Side-chain requirements of a minibinder against a gamma-glutamylcyclotransferase family protein

The surface covered by the binder, on a gamma-glutamylcyclotransferase family protein from Comamonadaceae, comprised an aromatic loop, a glutamate-rich helix and loop, and a polar stretch bearing arginines. Nothing was measured experimentally; all structures and binding effects were computational predictions.

Target sequence: MPEATVRHVFVYGTLRKGERNDIHRLSPAPRFVGTGKVKGLLHLVSWYPGLVLGGEGEVFGEVYEITPELELRLDEIEEVHPEPTNEYFKREITVHVDGRAIECLVYEINPERVEGKAFIASGDWIARH

Starting binder, 65 residues: HLLTLEDRAELREKLRDMTIEELRDFLVSPNFEQIKMGIARQRLNELIESGELTPEDVTEILRQQ

In silico complex, binder last:
Amino acid sequence: MPEATVRHVFVYGTLRKGERNDIHRLSPAPRFVGTGKVKGLLHLVSWYPGLVLGGEGEVFGEVYEITPELELRLDEIEEVHPEPTNEYFKREITVHVDGRAIECLVYEINPERVEGKAFIASGDWIARH
Amino acid sequence: HLLTLEDRAELREKLRDMTIEELRDFLVSPNFEQIKMGIARQRLNELIESGELTPEDVTEILRQQ
Repeated sequence: MPEATVRHVFVYGTLRKGERNDIHRLSPAPRFVGTGKVKGLLHLVSWYPGLVLGGEGEVFGEVYEITPELELRLDEIEEVHPEPTNEYFKREITVHVDGRAIECLVYEINPERVEGKAFIASGDWIARH
Repeated sequence: HLLTLEDRAELREKLRDMTIEELRDFLVSPNFEQIKMGIARQRLNELIESGELTPEDVTEILRQQ
């Protein structure tokens, strides 16, 4: 029996609650699961951030349960589909939320697009000052 | 709900023809649809690359809601 494919997304920048592209402004509405950290470096790309996964840093974000329809809209907003710009790449990572391991989608910045860009030392887009 | 390829091409032409002030008004409009932000980001980045805007200018524009 095919199961409705519910996915999770880890958001760390402008999609976060209260930010310019707050994921709650999209439809169908996401369901907040919790917060977590991933190994990576957060860069100030321009007026928006980019996460490069790996290394010793930690980046703070929010985890949401999303429908396949919402996933498609996120893909379009982040320009990974239907006309990819190669600025962001869609990845899957494990995020721990309240001790649970959750497989999450994430939109990682192309490392070439952040050469020479400043780091966001806190690893937290909202607390970036 | 998703933008067709024709919708995307039309939006790109519309954004190219806007002045900076018109683009500001478009981006802060209460009717702005978030699905358009990818193409809007492309245009904003073109203007930053050309020197017509700074990243700080864009931050200020998008803060206004």

Binder helices 3 and 4 met the aromatic loop at target W47. The binder's N-terminal loop and helices 1 and 3 faced the acidic region from target E76 to E87, and helix 3 also lay against the polar stretch around target N21 and R25. Each variant added one mutation to the incumbent, the best design up to that point, and was compared with it.

L62Q, in binder helix 4, replaced a leucine that rested on target R20 and W47 and hydrogen-bonded to R20 through its backbone. The variant underperformed the starting design by a wide margin in silico. It could not be placed reliably on the target, perhaps because a polar amide was a poor substitute for leucine against the tryptophan ring.

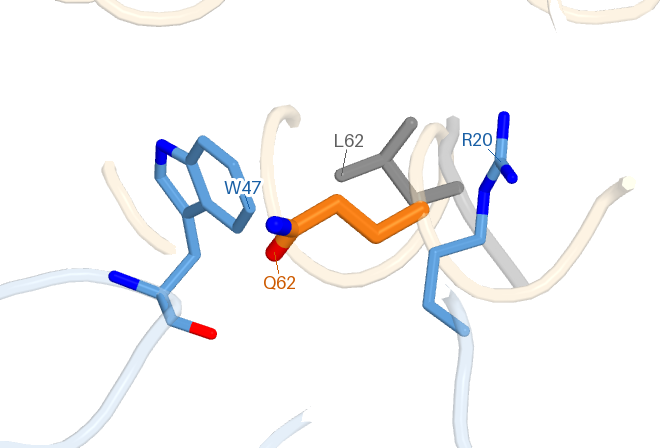
L62Q overlaid on the earlier design's pose near target R20 and W47, with the old side chain in gray, the new one in orange and target residues in blue. These views use one predicted model apiece and draw its polar contacts as dashes; only those that persist from model to model count as bonds in the text.

Q34R changed a helix 3 glutamine that lay against target R25. The predicted effect was negative. No dependable binding mode emerged, although repulsion between the new arginine and R25 was a plausible cause.

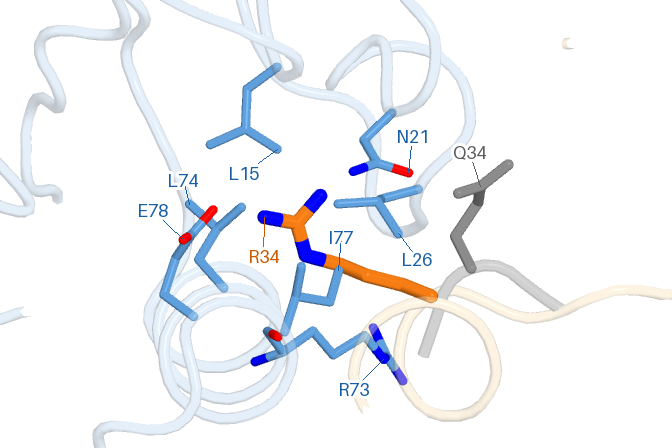
Q34R overlaid on the earlier design's pose, among target residues including N21, L26, R73 and I77.

E33D shortened an acidic side chain in a binder loop, where it had no persistent contact with the target. This variant was a better predicted binder and became the incumbent. D33 also stayed off the target, but neighboring Q34 gained hydrogen bonds to the backbone of target N21 and D22. Binder Q42 came against target T85, while binder R41 lost its salt bridge to target E87. Aspartate often stabilizes turns and helix starts, so it may have helped to position Q34.

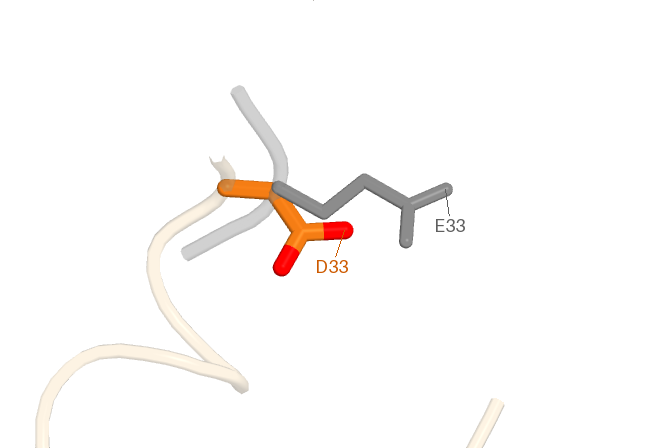
E33D, with no target residue near enough to be shown.

L47V placed a smaller, beta-branched residue in helix 3, where the leucine had no lasting target partner. The mutation was expected to hurt and was dropped. Valine had no partner either, although binder I35 gained contact with target I77 and binder R8 stopped packing against target E83. These shifts offered no clear explanation; valine's lower helix propensity may have mattered.

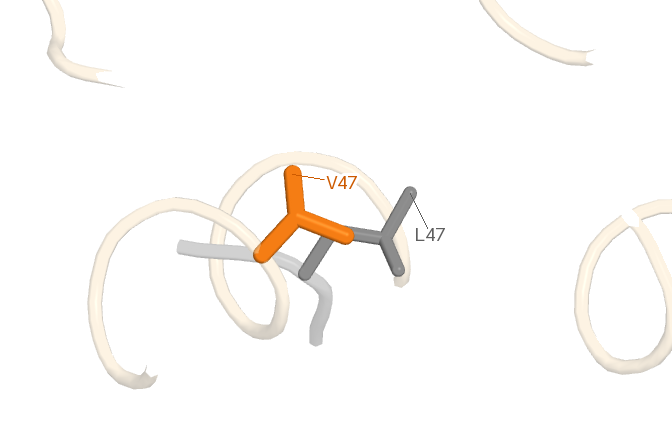
L47V, with no target residue within drawing range.

In helix 4, T59Q lengthened a threonine that only grazed target W47. The result was a much poorer predicted binder. Q59 now lay on the tryptophan, but binder N45 and I48 lost their contacts with it, and binder Q42 moved from target T85 to E79. The longer side chain apparently reached W47 at the expense of better packing from helix 3.

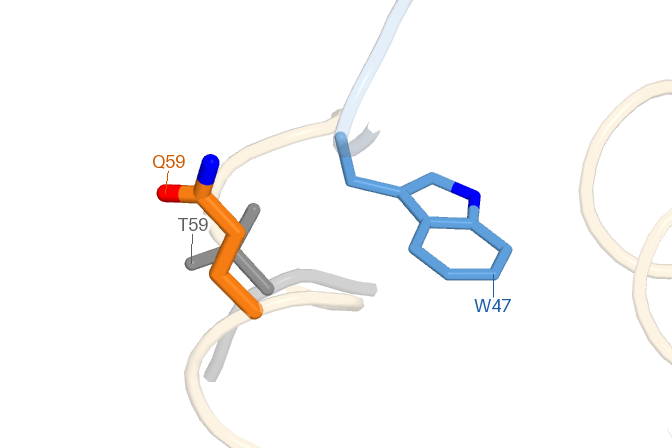
T59Q beside target W47.

V58W put a large aromatic residue in place of a helix 4 valine that sat against target W47. The predicted effect was strongly negative, and the complex could not be modelled with confidence. A second indole ring probably did not fit into space suited to valine.

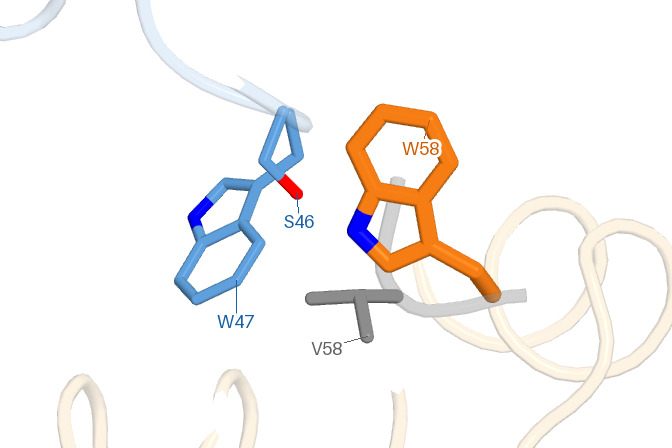
V58W superimposed on the earlier design's pose, with target S46 and W47.

In the binder's N-terminal loop, L3K introduced a positive charge where leucine had leaned on target E76. The variant underperformed badly in silico. Lysine formed no salt bridge or other stable target contact, binder L2 came away from target L72 and R73, and binder I35 lost E76. The leucine seemed to hold this edge in place through nonpolar packing, for which an opposite charge was no substitute.

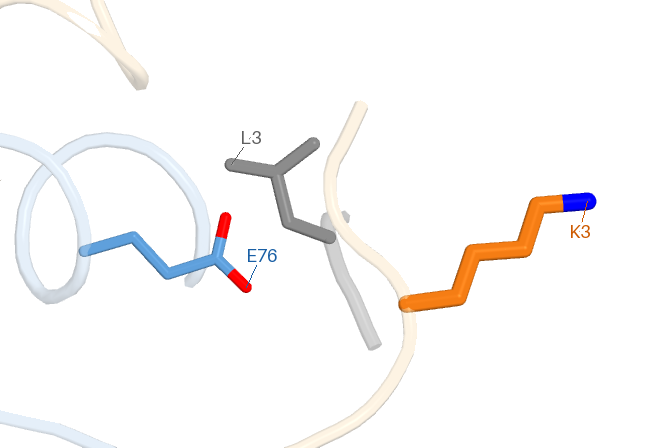
L3K near target E76.

H1Q exchanged the binder's first residue, which brushed target R73, for glutamine. It outperformed the incumbent in silico and was carried forward with E33D. Q1 touched R73 just as lightly, so the contacts did not explain the gain.

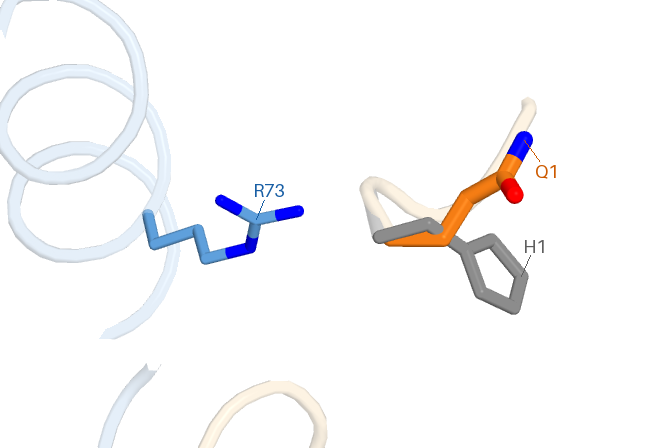
H1Q beside target R73.

I20V trimmed a helix 2 isoleucine that made no sustained contact with the target. Predicted binding was essentially unchanged, and the incumbent was retained. Valine likewise stayed clear of the interface, consistent with a tolerated conservative change.

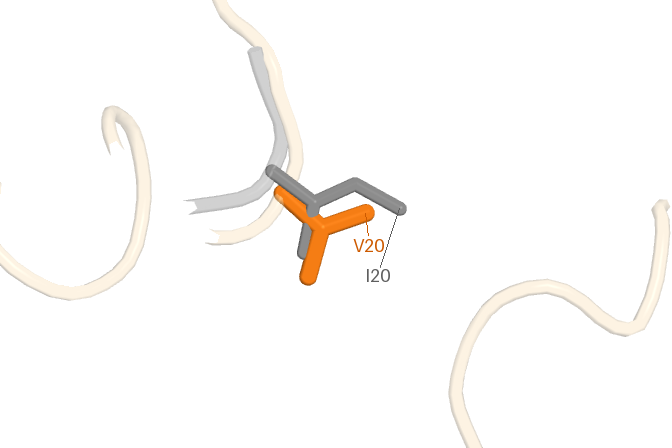
I20V, with no target residue close enough to appear.

Q34A removed the binder amide that now hydrogen-bonded to the backbone of target N21 and D22, from a side chain lying against N21, R25 and L26. The variant was a poorer predicted binder. Alanine touched target N21 and I77 but could not supply those hydrogen bonds, the likely reason for the decline. Nearby, binder M37 shifted from target N21 to W47, while binder I35 and Q42 lost target R73 and T85, respectively.

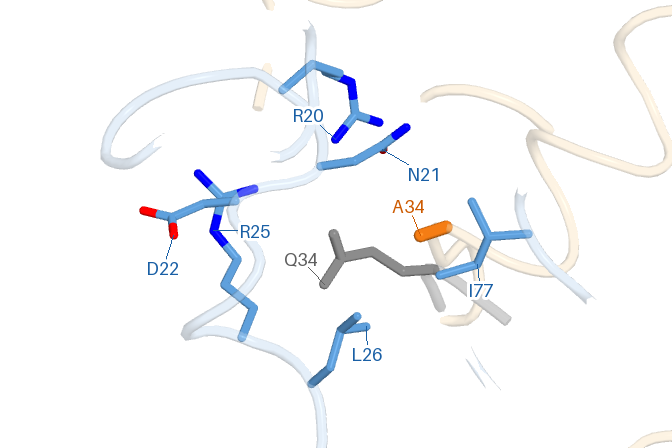
Q34A among target R20, N21, D22, R25, L26 and I77.

I48Q substituted glutamine for a helix 3 isoleucine in contact with target W47. This was expected to hurt severely. No reliable pose was obtained, but as at binder position 62, the result suggested a cost to replacing hydrocarbon next to the indole with a polar group.

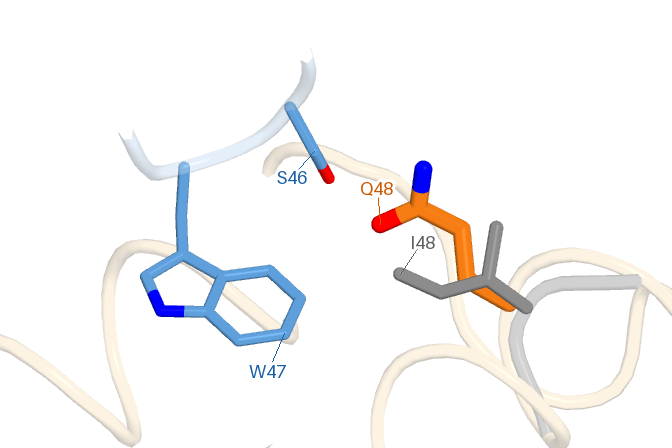
I48Q overlaid on the earlier design's pose, with target S46 and W47.

L2I altered the branching of a binder loop leucine that rested on target L72 and R73. The predicted effect was neutral, so leucine stayed. Isoleucine kept L72 and gave up R73, which implied that the latter contact was dispensable.

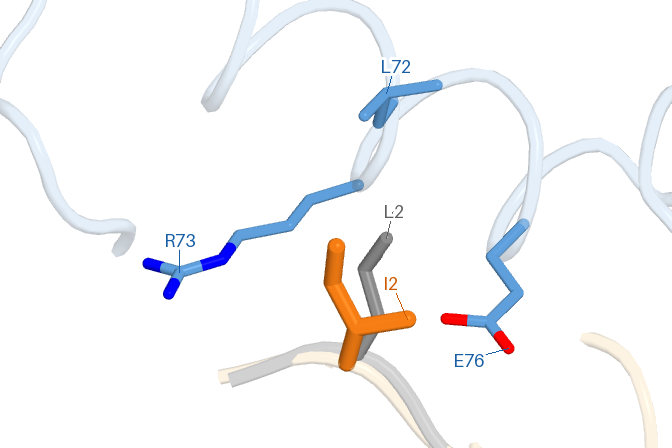
L2I with target L72, R73 and E76.

P55L replaced a helix 4 proline that abutted target S46. The variant was a far poorer predicted binder. Leucine reached both S46 and W47, and binder L3, I35 and Q42 gained interactions with target E76, I77 and E79, respectively. Binder R8 lost its packing against target E83, as did binder M37 against target N21. The contacts did not readily account for so large a decline; proline's rigid, compact ring may have helped to set helix 4 against the aromatic loop.

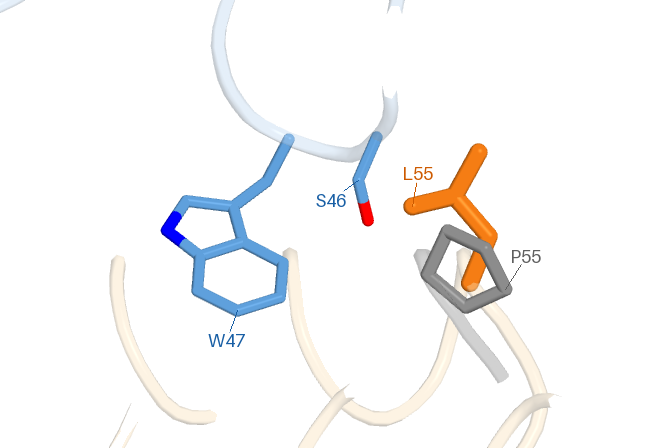
P55L beside target S46 and W47.

Q42R placed arginine in helix 3, where glutamine had been touching target T85. The predicted effect was positive, and the mutation joined H1Q and E33D in the incumbent. R42 kept T85, lay against target E79 and formed salt bridges with E79 and E87. Pairing with these glutamates presumably outweighed both the like charge of nearby target R113 and the loss of contact between binder R41 and target Y88.

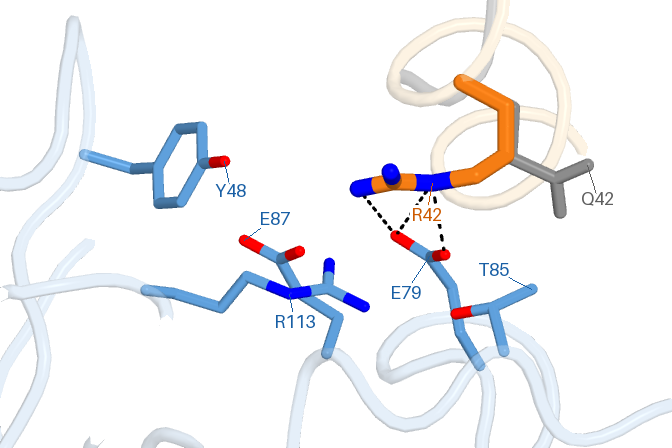
Q42R among target Y48, E79, T85, E87 and R113.

Q34R was then made in this new background, where the binder glutamine bonded to the backbone of target N21 and D22 and touched N21, R25 and L26. It underperformed heavily in silico. Arginine kept L26 but lost the hydrogen bonds and sat close to target R20 and R25. Binder R42 also lost its packing against target E79 and T85, and its salt bridge to E87 passed to binder R41. Charge repulsion could explain both results for this mutation, and the forfeited hydrogen bonds may have made the penalty larger here.

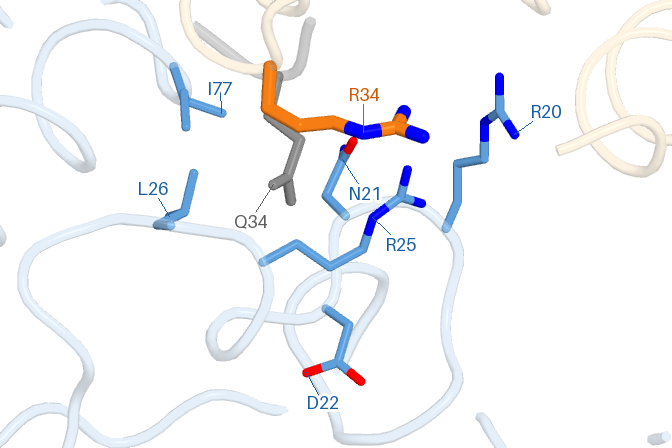
Q34R among target R20, N21, D22, R25, L26 and I77.

L44F exchanged a helix 3 leucine lying on target W47 for phenylalanine. The mutation was expected to hurt greatly. F44 still met W47 and binder R41 regained target Y88, but losses spread across the interface: binder L3 left target E76, binder Q34 lost its hydrogen bond to target D22, and binder R42 lost its salt bridge to target E87. The bulkier ring probably shifted the seating of the whole binder.

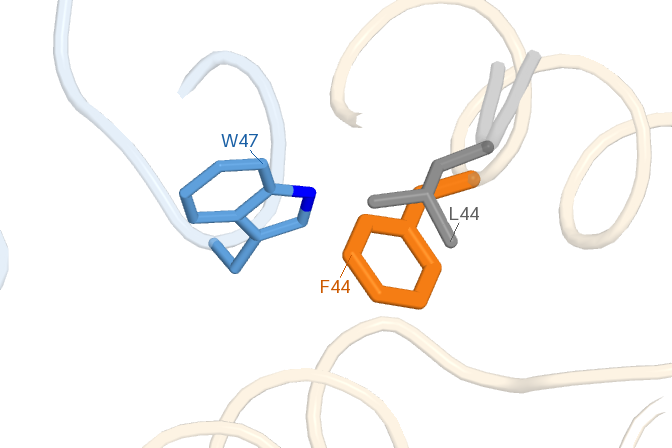
L44F beside target W47.

The best design overall carried H1Q, E33D and Q42R. It was a far better predicted binder than the starting design, and its interface was modelled with confidence.

Final binder sequence: QLLTLEDRAELREKLRDMTIEELRDFLVSPNFDQIKMGIARRRLNELIESGELTPEDVTEILRQQ

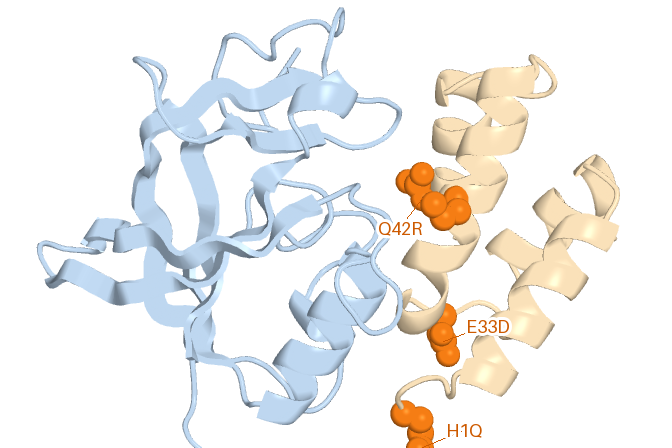
The whole final complex, with the target in pale blue, the binder in pale orange and the side chains changed by H1Q, E33D and Q42R as orange spheres.

Taken together, the predictions favored a close-fitting aliphatic surround for target W47, formed by binder L44, I48, V58 and L62, with P55 against target S46 and a small threonine at binder position 59. Polar replacements at 48 and 62, aromatic ones at 44 and 58, and larger residues at 55 and 59 were all strongly disfavored, even when they added contact with the tryptophan.

Across the acidic region, the predictions favored arginine at binder position 42, within reach of target E79 and E87. Binder R8, R12 and R41 also formed modelled salt bridges there, although they were never varied. Positive charge was best avoided at binder position 3, where leucine was preferred against target E76, and at position 34, where a neutral glutamine could bond to the target backbone near R20 and R25. At or beyond the edge of the interface, the predictions favored glutamine at binder position 1, aspartate at 33 and leucine over valine at 47.